The target is an OTU domain-containing protein from Macrosiphini.

Target sequence: MPKKSKPLTTPKKLIDVLGDGNCWYRCISLWINGSEEHHELVRLKLYQFFMTDNRVRAYVGDIDSYLDINPLNVIGTWATDVEIFATALMLNTNIYIYSDYHKSWQLFGKNGNYKDGVRVNENCLYMCHINRNHYSVVADVNDK

Starting nanobody, numbered sequentially along the chain: EVQLVESGGGLVQAGGSLRLSCVASGIIIGNNPMAWYRQPPGNERDWVATIVGNVDFHADSVKGRFTVSRDNAKNTLYLQMNSLEPEDTATYYCWDRDSDIWGQGTLVTVSS

Folding the sequences together gives this model.
Amino acid sequence: MPKKSKPLTTPKKLIDVLGDGNCWYRCISLWINGSEEHHELVRLKLYQFFMTDNRVRAYVGDIDSYLDINPLNVIGTWATDVEIFATALMLNTNIYIYSDYHKSWQLFGKNGNYKDGVRVNENCLYMCHINRNHYSVVADVNDK
Amino acid sequence: EVQLVESGGGLVQAGGSLRLSCVASGIIIGNNPMAWYRQPPGNERDWVATIVGNVDFHADSVKGRFTVSRDNAKNTLYLQMNSLEPEDTATYYCWDRDSDIWGQGTLVTVSS
Repeated sequence: MPKKSKPLTTPKKLIDVLGDGNCWYRCISLWINGSEEHHELVRLKLYQFFMTDNRVRAYVGDIDSYLDINPLNVIGTWATDVEIFATALMLNTNIYIYSDYHKSWQLFGKNGNYKDGVRVNENCLYMCHINRNHYSVVADVNDK
Repeated sequence: EVQLVESGGGLVQAGGSLRLSCVASGIIIGNNPMAWYRQPPGNERDWVATIVGNVDFHADSVKGRFTVSRDNAKNTLYLQMNSLEPEDTATYYCWDRDSDIWGQGTLVTVSS
């Protein structure tokens, strides 16, 4: 992960995971367990959180209708910004995502806040969104 | 210097309980992902449990029997192990995601 007090610049070092519909959960598993192999457990835990958390309900509205279209409990279902939002809440950690398309960082905050183009560097989860379809963990950023 | 020091291991009969402690120094553990791993004699290190923020994750082999927790005031990670089985015999290590530091381990031996 990028070190504290270093400016949040462009990603330098990525740790990649298998490029399937589970890549978000593989990245989370890699961050919390040191290995992408426990991604199914991460998905299950997020699903349980999704069904019980009032903040997720407030954000999504009709959970059942959402899950009919986006069945996050089904292996291979791609995470959307809704799952990313819920992940930040569940883990009680800020998640910064660099979009290689937009060339900018986005914040999904542990309190449900969202910001585009932020430059805060802190000890939390940093991700890279590649080609709008894949996630990798950011292990380091460039010097300025 | 960051250090993690495990303690609480020992010899216990099957069905018994132990509580392992991992005291951190040189860092504030806070909400950092921290995990317990174990290495059975002659085998690879296996994941046991992780805590991040207030959420925990447990390997299927220990679910319902082991509980990971932490006390930020004491800067200490715990593993409560109940209903111990001989297959739980291993050296138990704690790990901190942020520093990528391992402790030196504490041996747990579960006898029949």

All structures and outcomes here are computational predictions about the interface, not measurements.

The first step makes the nanobody mutations N32Y, P33R, V55T and R97A. N32 has no steady partner, P33 rests on target W31 and I32, V55 on target K45 and M90, and R97 on target W31. Predicted affinity falls, so the starting design remains the current lead. R33 and T55 hydrogen-bond to the target backbone at W31 and M90, respectively, while Y32 and A97 make no lasting contact. Binder W47 and T50 lose their hydrogen bonds to target N33, and binder V52 leaves target I32, losses that may outweigh the new bonds.

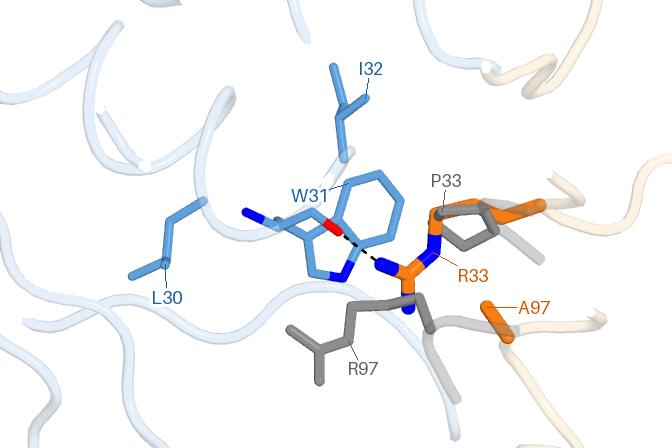
P33R and R97A near target W31 and I32, with old side chains in gray, new ones in orange and target residues in blue. The close-ups each come from a single predicted structure, whose polar contacts are dashed; the description keeps to bonds found in a majority of the models.

Next come N32Q, F57Y and R97I. N32 is unengaged and R97 leans on target W31, while F57, in CDR2, sits among target I32, L41, V42 and K45. Predicted affinity falls sharply, and no reliable binding pose emerges. Tyrosine's hydroxyl may suit that largely nonpolar patch poorly, though the other mutations could share the blame.

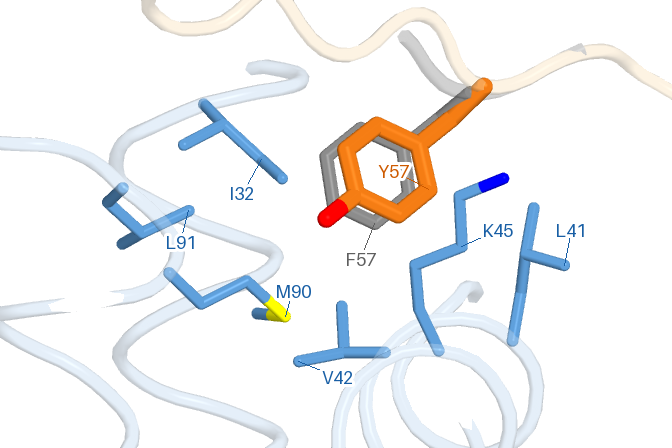
F57Y laid onto the earlier pose, among target I32, L41, V42 and K45.

Step three combines P33V, T50I, V52Y and R97Y. P33 and R97 both touch target W31, V52 lies against target I32 and L91, and T50 hydrogen-bonds to target N33 and the backbone of target I32. The result is a steep fall in predicted affinity. The nanobody cannot be placed with confidence, perhaps because isoleucine lacks threonine's hydroxyl and tyrosine needs much more room than valine.

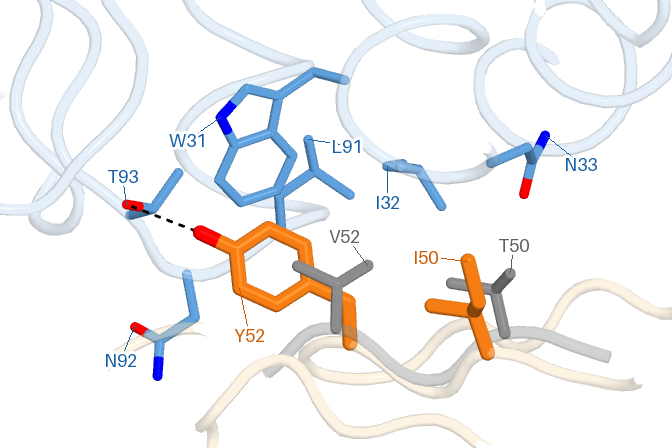
V52Y and T50I beside target I32, N33 and L91.

Step four tries P33L with the CDR3 mutations R97V, D98N and D100Y. Beforehand, P33 touches target W31 and I32, R97 touches target W31, D98 meets target N123, and D100 has no steady partner. Predicted affinity rises, and this becomes the current lead.

In a shifted pose, N98 hydrogen-bonds to target T93, while Y100 lies against target M1 and N123 and bonds to the backbone of target C124. L33 grazes target I32 and L91, and V97 grazes target L125. Binder N31 gains a backbone hydrogen bond to target N92. In the framework, Y37 and W47 give up their bonds to target N33, with Y37 settling against target G34 and W47 bonding to the backbone of target I32. Shedding charged side chains may help CDR3 fit this mostly uncharged surface, but no single mutation can take the credit.

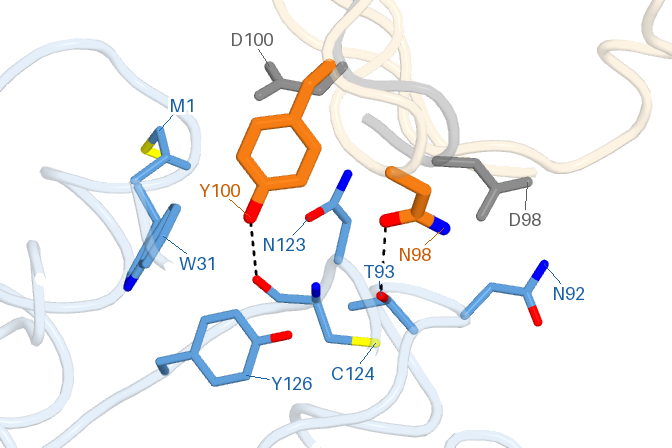
D98N and D100Y near target M1, T93, N123 and C124, with the old binder laid onto the new pose.

From this lead come L33V, F57A and N98H. L33 lightly touches target I32 and L91, F57 covers the patch around target L41, and N98 bonds to target T93. Predicted affinity falls a long way, with no dependable pose. Alanine removes the whole ring at position 57, which plausibly leaves the patch unfilled.

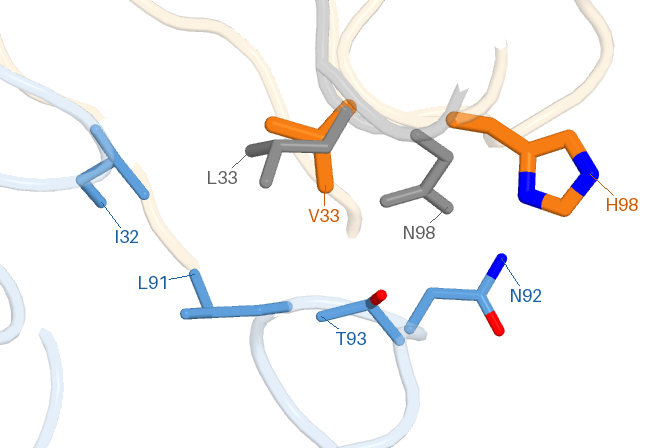
N98H and L33V laid onto the earlier pose, near target I32, L91 and T93.

Step six pairs H58Y with N98D and Y100D, which restore the original aspartates. H58 only brushes target L41, N98 bonds to target T93, and Y100 contacts target M1, N123 and C124. Here predicted affinity falls heavily. There is no trustworthy structure to inspect, but returning negative charge to CDR3 may make the loop costlier to bury.

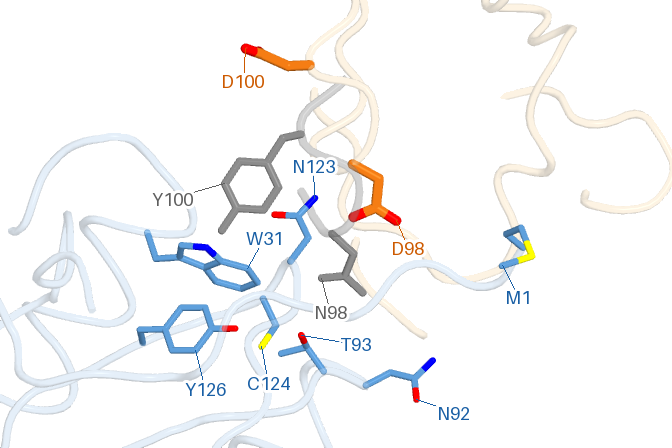
Y100D and N98D near target M1, T93, N123 and C124.

The following step brings F57H, N98H and Y100Q. These replace the ring on the target's L41 patch, the hydrogen-bond partner of target T93 and the tyrosine against target M1 and N123. A large fall in predicted affinity follows, and the pose is unresolved. Histidine is smaller and more polar than phenylalanine, so it may be a poor substitute at position 57.

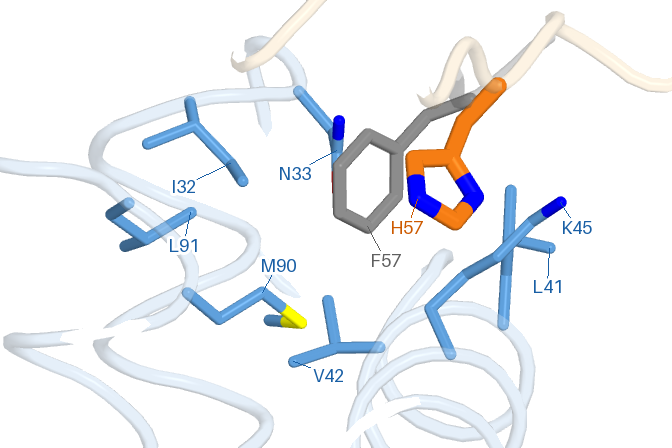
F57H laid onto the earlier pose, among target I32, L41, V42 and K45.

Step eight makes L33Y, F57L and Y100W. In the current lead, L33 grazes target I32 and L91, F57 spans target I32, L41, V42 and K45, and Y100 bonds to the backbone of target C124. Predicted affinity falls steeply. The pose shifts, and although Y33 hydrogen-bonds to target T93, L57 keeps only target L41 and K45, and W100 merely skims target I15 and A139. Binder D56 loses its salt bridge to target K45, and binder N31 and W47 lose the bonds gained in step four. Leucine's shorter reach suggests that being hydrophobic may not be enough at position 57.

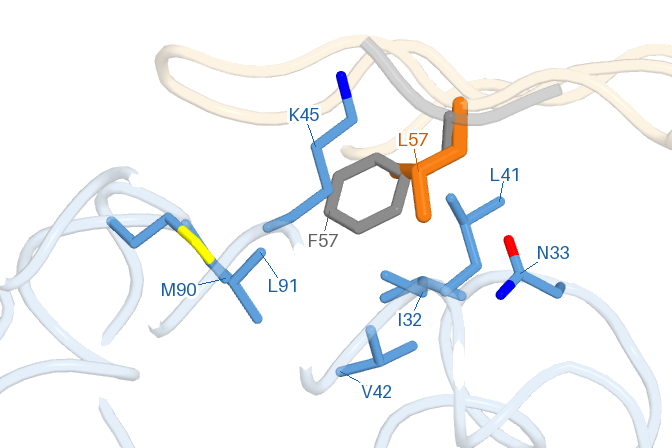
F57L with target I32, L41, V42 and K45.

Then come F57I, V97L and Y100W. F57 occupies the patch around target L41, V97 just reaches target L125, and Y100 lies on target M1 and N123. Predicted affinity falls far below the lead's, and no convincing pose appears. Branched isoleucine may fail to mimic a flat ring, although this step shares Y100W with the previous one, so the tryptophan is also suspect.

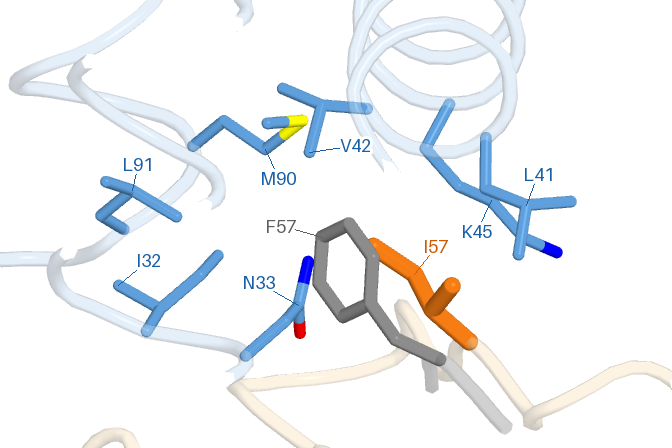
F57I with target I32, L41, V42 and K45.

Step ten introduces D56T, V97N and N98D. D56 holds target K45 through a backbone hydrogen bond and a salt bridge, V97 brushes target L125, and N98 bonds to target T93. Predicted affinity falls. T56 keeps the backbone bond without the salt bridge, N97 grazes target W31, and D98 trades target T93 for a backbone bond to target N123. The contacts that binder N31, Y37 and W47 gained in step four disappear, so the fall may reflect a partial undoing of that arrangement.

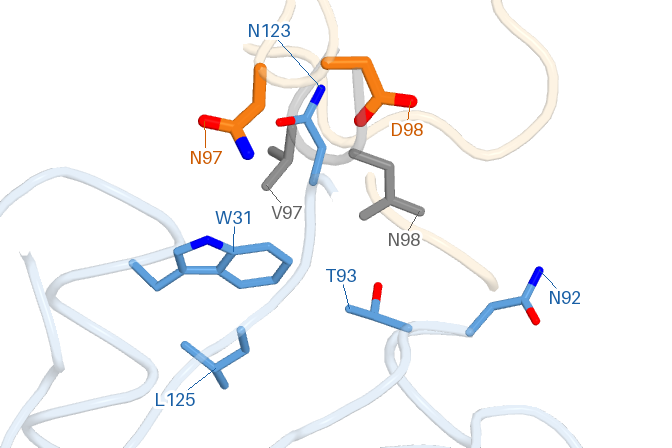
N98D and V97N near target W31, T93, N123 and L125.

The next set is N31R, W95Y and Y100T. Binder N31 has a backbone bond to target N92, W95 has no steady contact in this lead, and Y100 engages target M1, N123 and C124. Predicted affinity rises, and all three mutations carry forward. R31 keeps the backbone bond, while neither Y95 nor T100 touches the target consistently. The contacts do not explain the gain, but they suggest that the tyrosine at position 100 is dispensable.

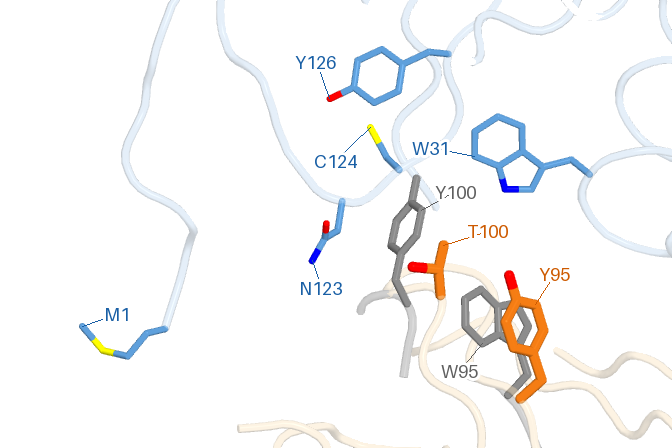
Y100T and W95Y near target M1, W31, N123 and C124.

Step twelve applies L33T, F57Y, N98L and S99R. In the new lead, L33 sits against target I32 and L91, F57 reaches target L91 as well as its usual patch, N98 bonds to target T93, and S99 brushes target N123. Predicted affinity falls sharply. The nanobody adopts a different pose, with T33 bonding to target D81, Y57 to the backbone of target V60, L98 resting on target Y59, F108 and Y114, and R99 forming a salt bridge with target D116. These new contacts apparently cannot make up for the original ones.

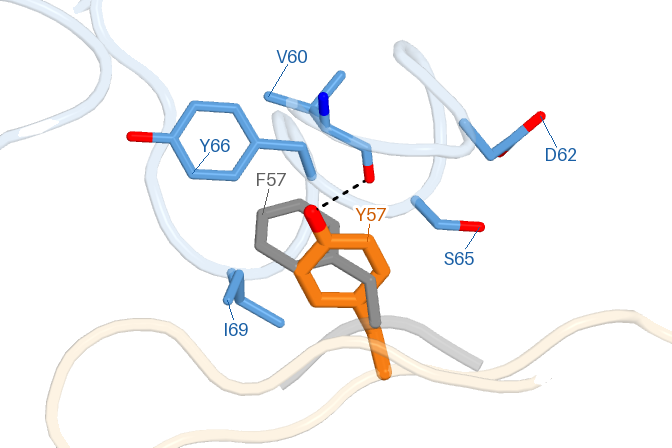
F57Y near target V60, S65, Y66 and I69, with the old binder laid onto the new pose.

Step thirteen makes R31P, D56T and N98Q. R31 has the backbone bond to target N92, D56 the backbone bond and salt bridge to target K45, and N98 the bond to target T93. Predicted affinity rises, making this the current lead. P31 and T56 preserve the backbone bonds, and Q98 leaves target T93 to lie against target N123 and C124. The salt bridge is gone, as is binder F57's contact with target V42. Proline may stiffen CDR1, and the longer glutamine may fit the target loop better, but neither is tested alone. D56T also appears in step ten, so its own effect is unclear.

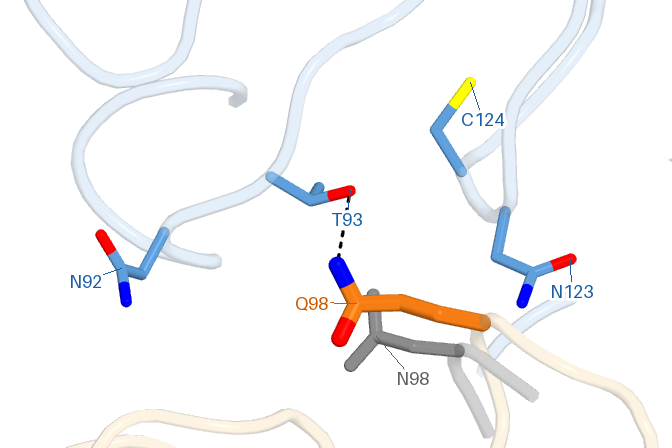
N98Q beside target N92, T93, N123 and C124.

T50Q, F57W and Q98L follow. T50 bonds to the backbone of target I32, F57 contacts target I32, L41, K45 and L91, and Q98 rests on target N123 and C124. The fall in predicted affinity is large, and no pose is credible. Larger side chains at positions 50 and 57 may crowd the surface around target I32.

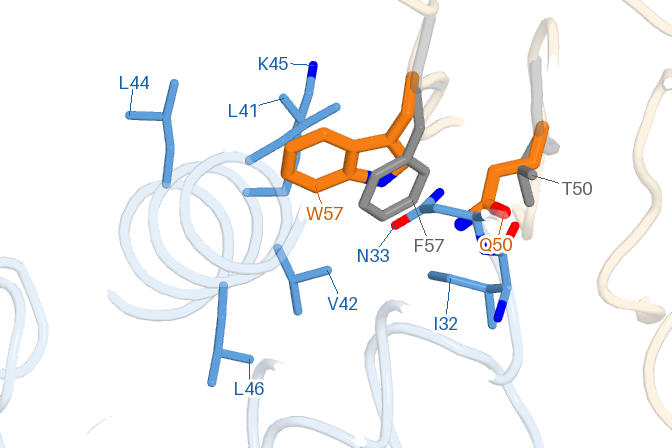
F57W and T50Q laid onto the earlier pose, near target I32, N33, L41 and K45.

Step fifteen tests P31H, T50L and S99T. P31 carries the backbone bond to target N92, T50 bonds to target I32, and S99 skims target N123. Predicted affinity falls steeply, leaving the nanobody's placement uncertain. One possible cause is that leucine's side chain cannot hydrogen-bond as threonine's can.

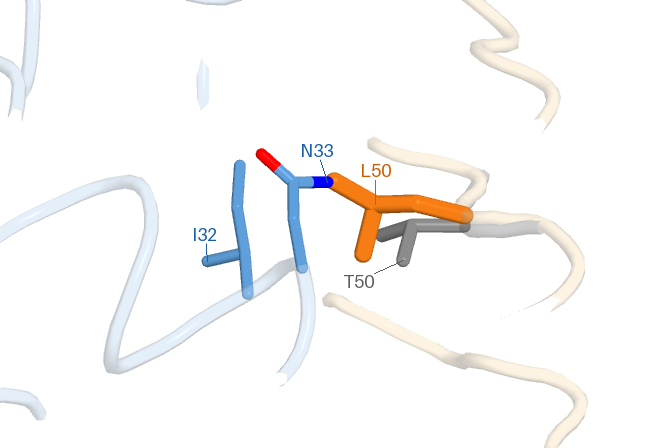
T50L laid onto the earlier pose, beside target I32 and N33.

Another step combines L33I, T50F and T56A. L33 lies on target I32 and L91, T50 bonds to target I32, and T56 has a backbone bond to target K45. Predicted affinity falls by a wide margin, with no reliable pose. A bulky ring without a hydroxyl probably fits position 50 poorly, though the other mutations may contribute.

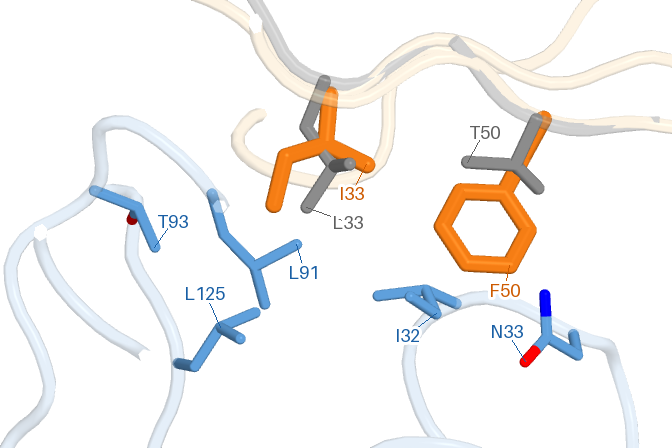
L33I and T50F laid onto the earlier pose, near target I32, N33 and L91.

The best design overall is the lead from step thirteen, which differs from the start by N31P, P33L, D56T, W95Y, R97V, D98Q and D100T. Its predicted affinity is far higher than the starting nanobody's, and its interface is modelled with confidence.

Final sequence: EVQLVESGGGLVQAGGSLRLSCVASGIIIGPNLMAWYRQPPGNERDWVATIVGNVTFHADSVKGRFTVSRDNAKNTLYLQMNSLEPEDTATYYCYDVQSTIWGQGTLVTVSS

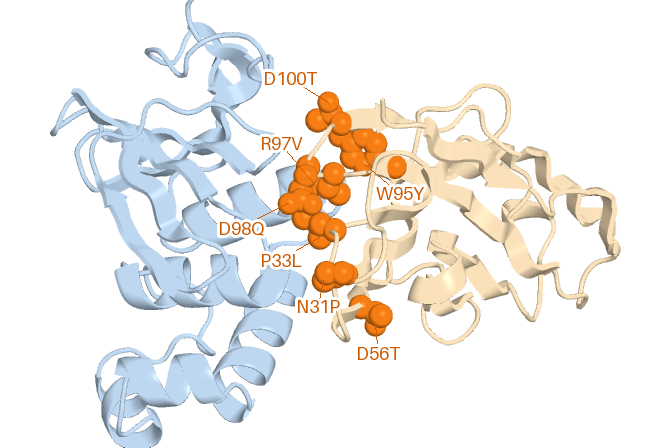
The final complex, with the target in pale blue, the binder in pale orange and side chains that differ from the start as orange spheres.

The predictions favor a binder that covers the nonpolar helical surface formed by target I32, L41, M90 and L91. Binder F57 sits at its center, supported by the aliphatic L33, V52 and V55. Beside them, the small, polar T50 and framework W47 hydrogen-bond to the backbone of target I32, and framework Y37 to that of target G34. Every step that replaces F57 or T50 sharply lowers predicted affinity. Those steps always include other mutations, but keeping both residues is the safest reading.

Around this core, the favored design keeps backbone hydrogen bonds from position 31 to target N92 and from position 56 to target K45. The side chains there can vary, and the salt bridge appears optional. In CDR3, the predictions favor uncharged residues: valine at 97 against target W31 and a neutral amide at 98, with no need for a ring at 100. They argue against aspartate, histidine or leucine at 98, anything bulkier than threonine at 50, and new contacts gained at the expense of the core.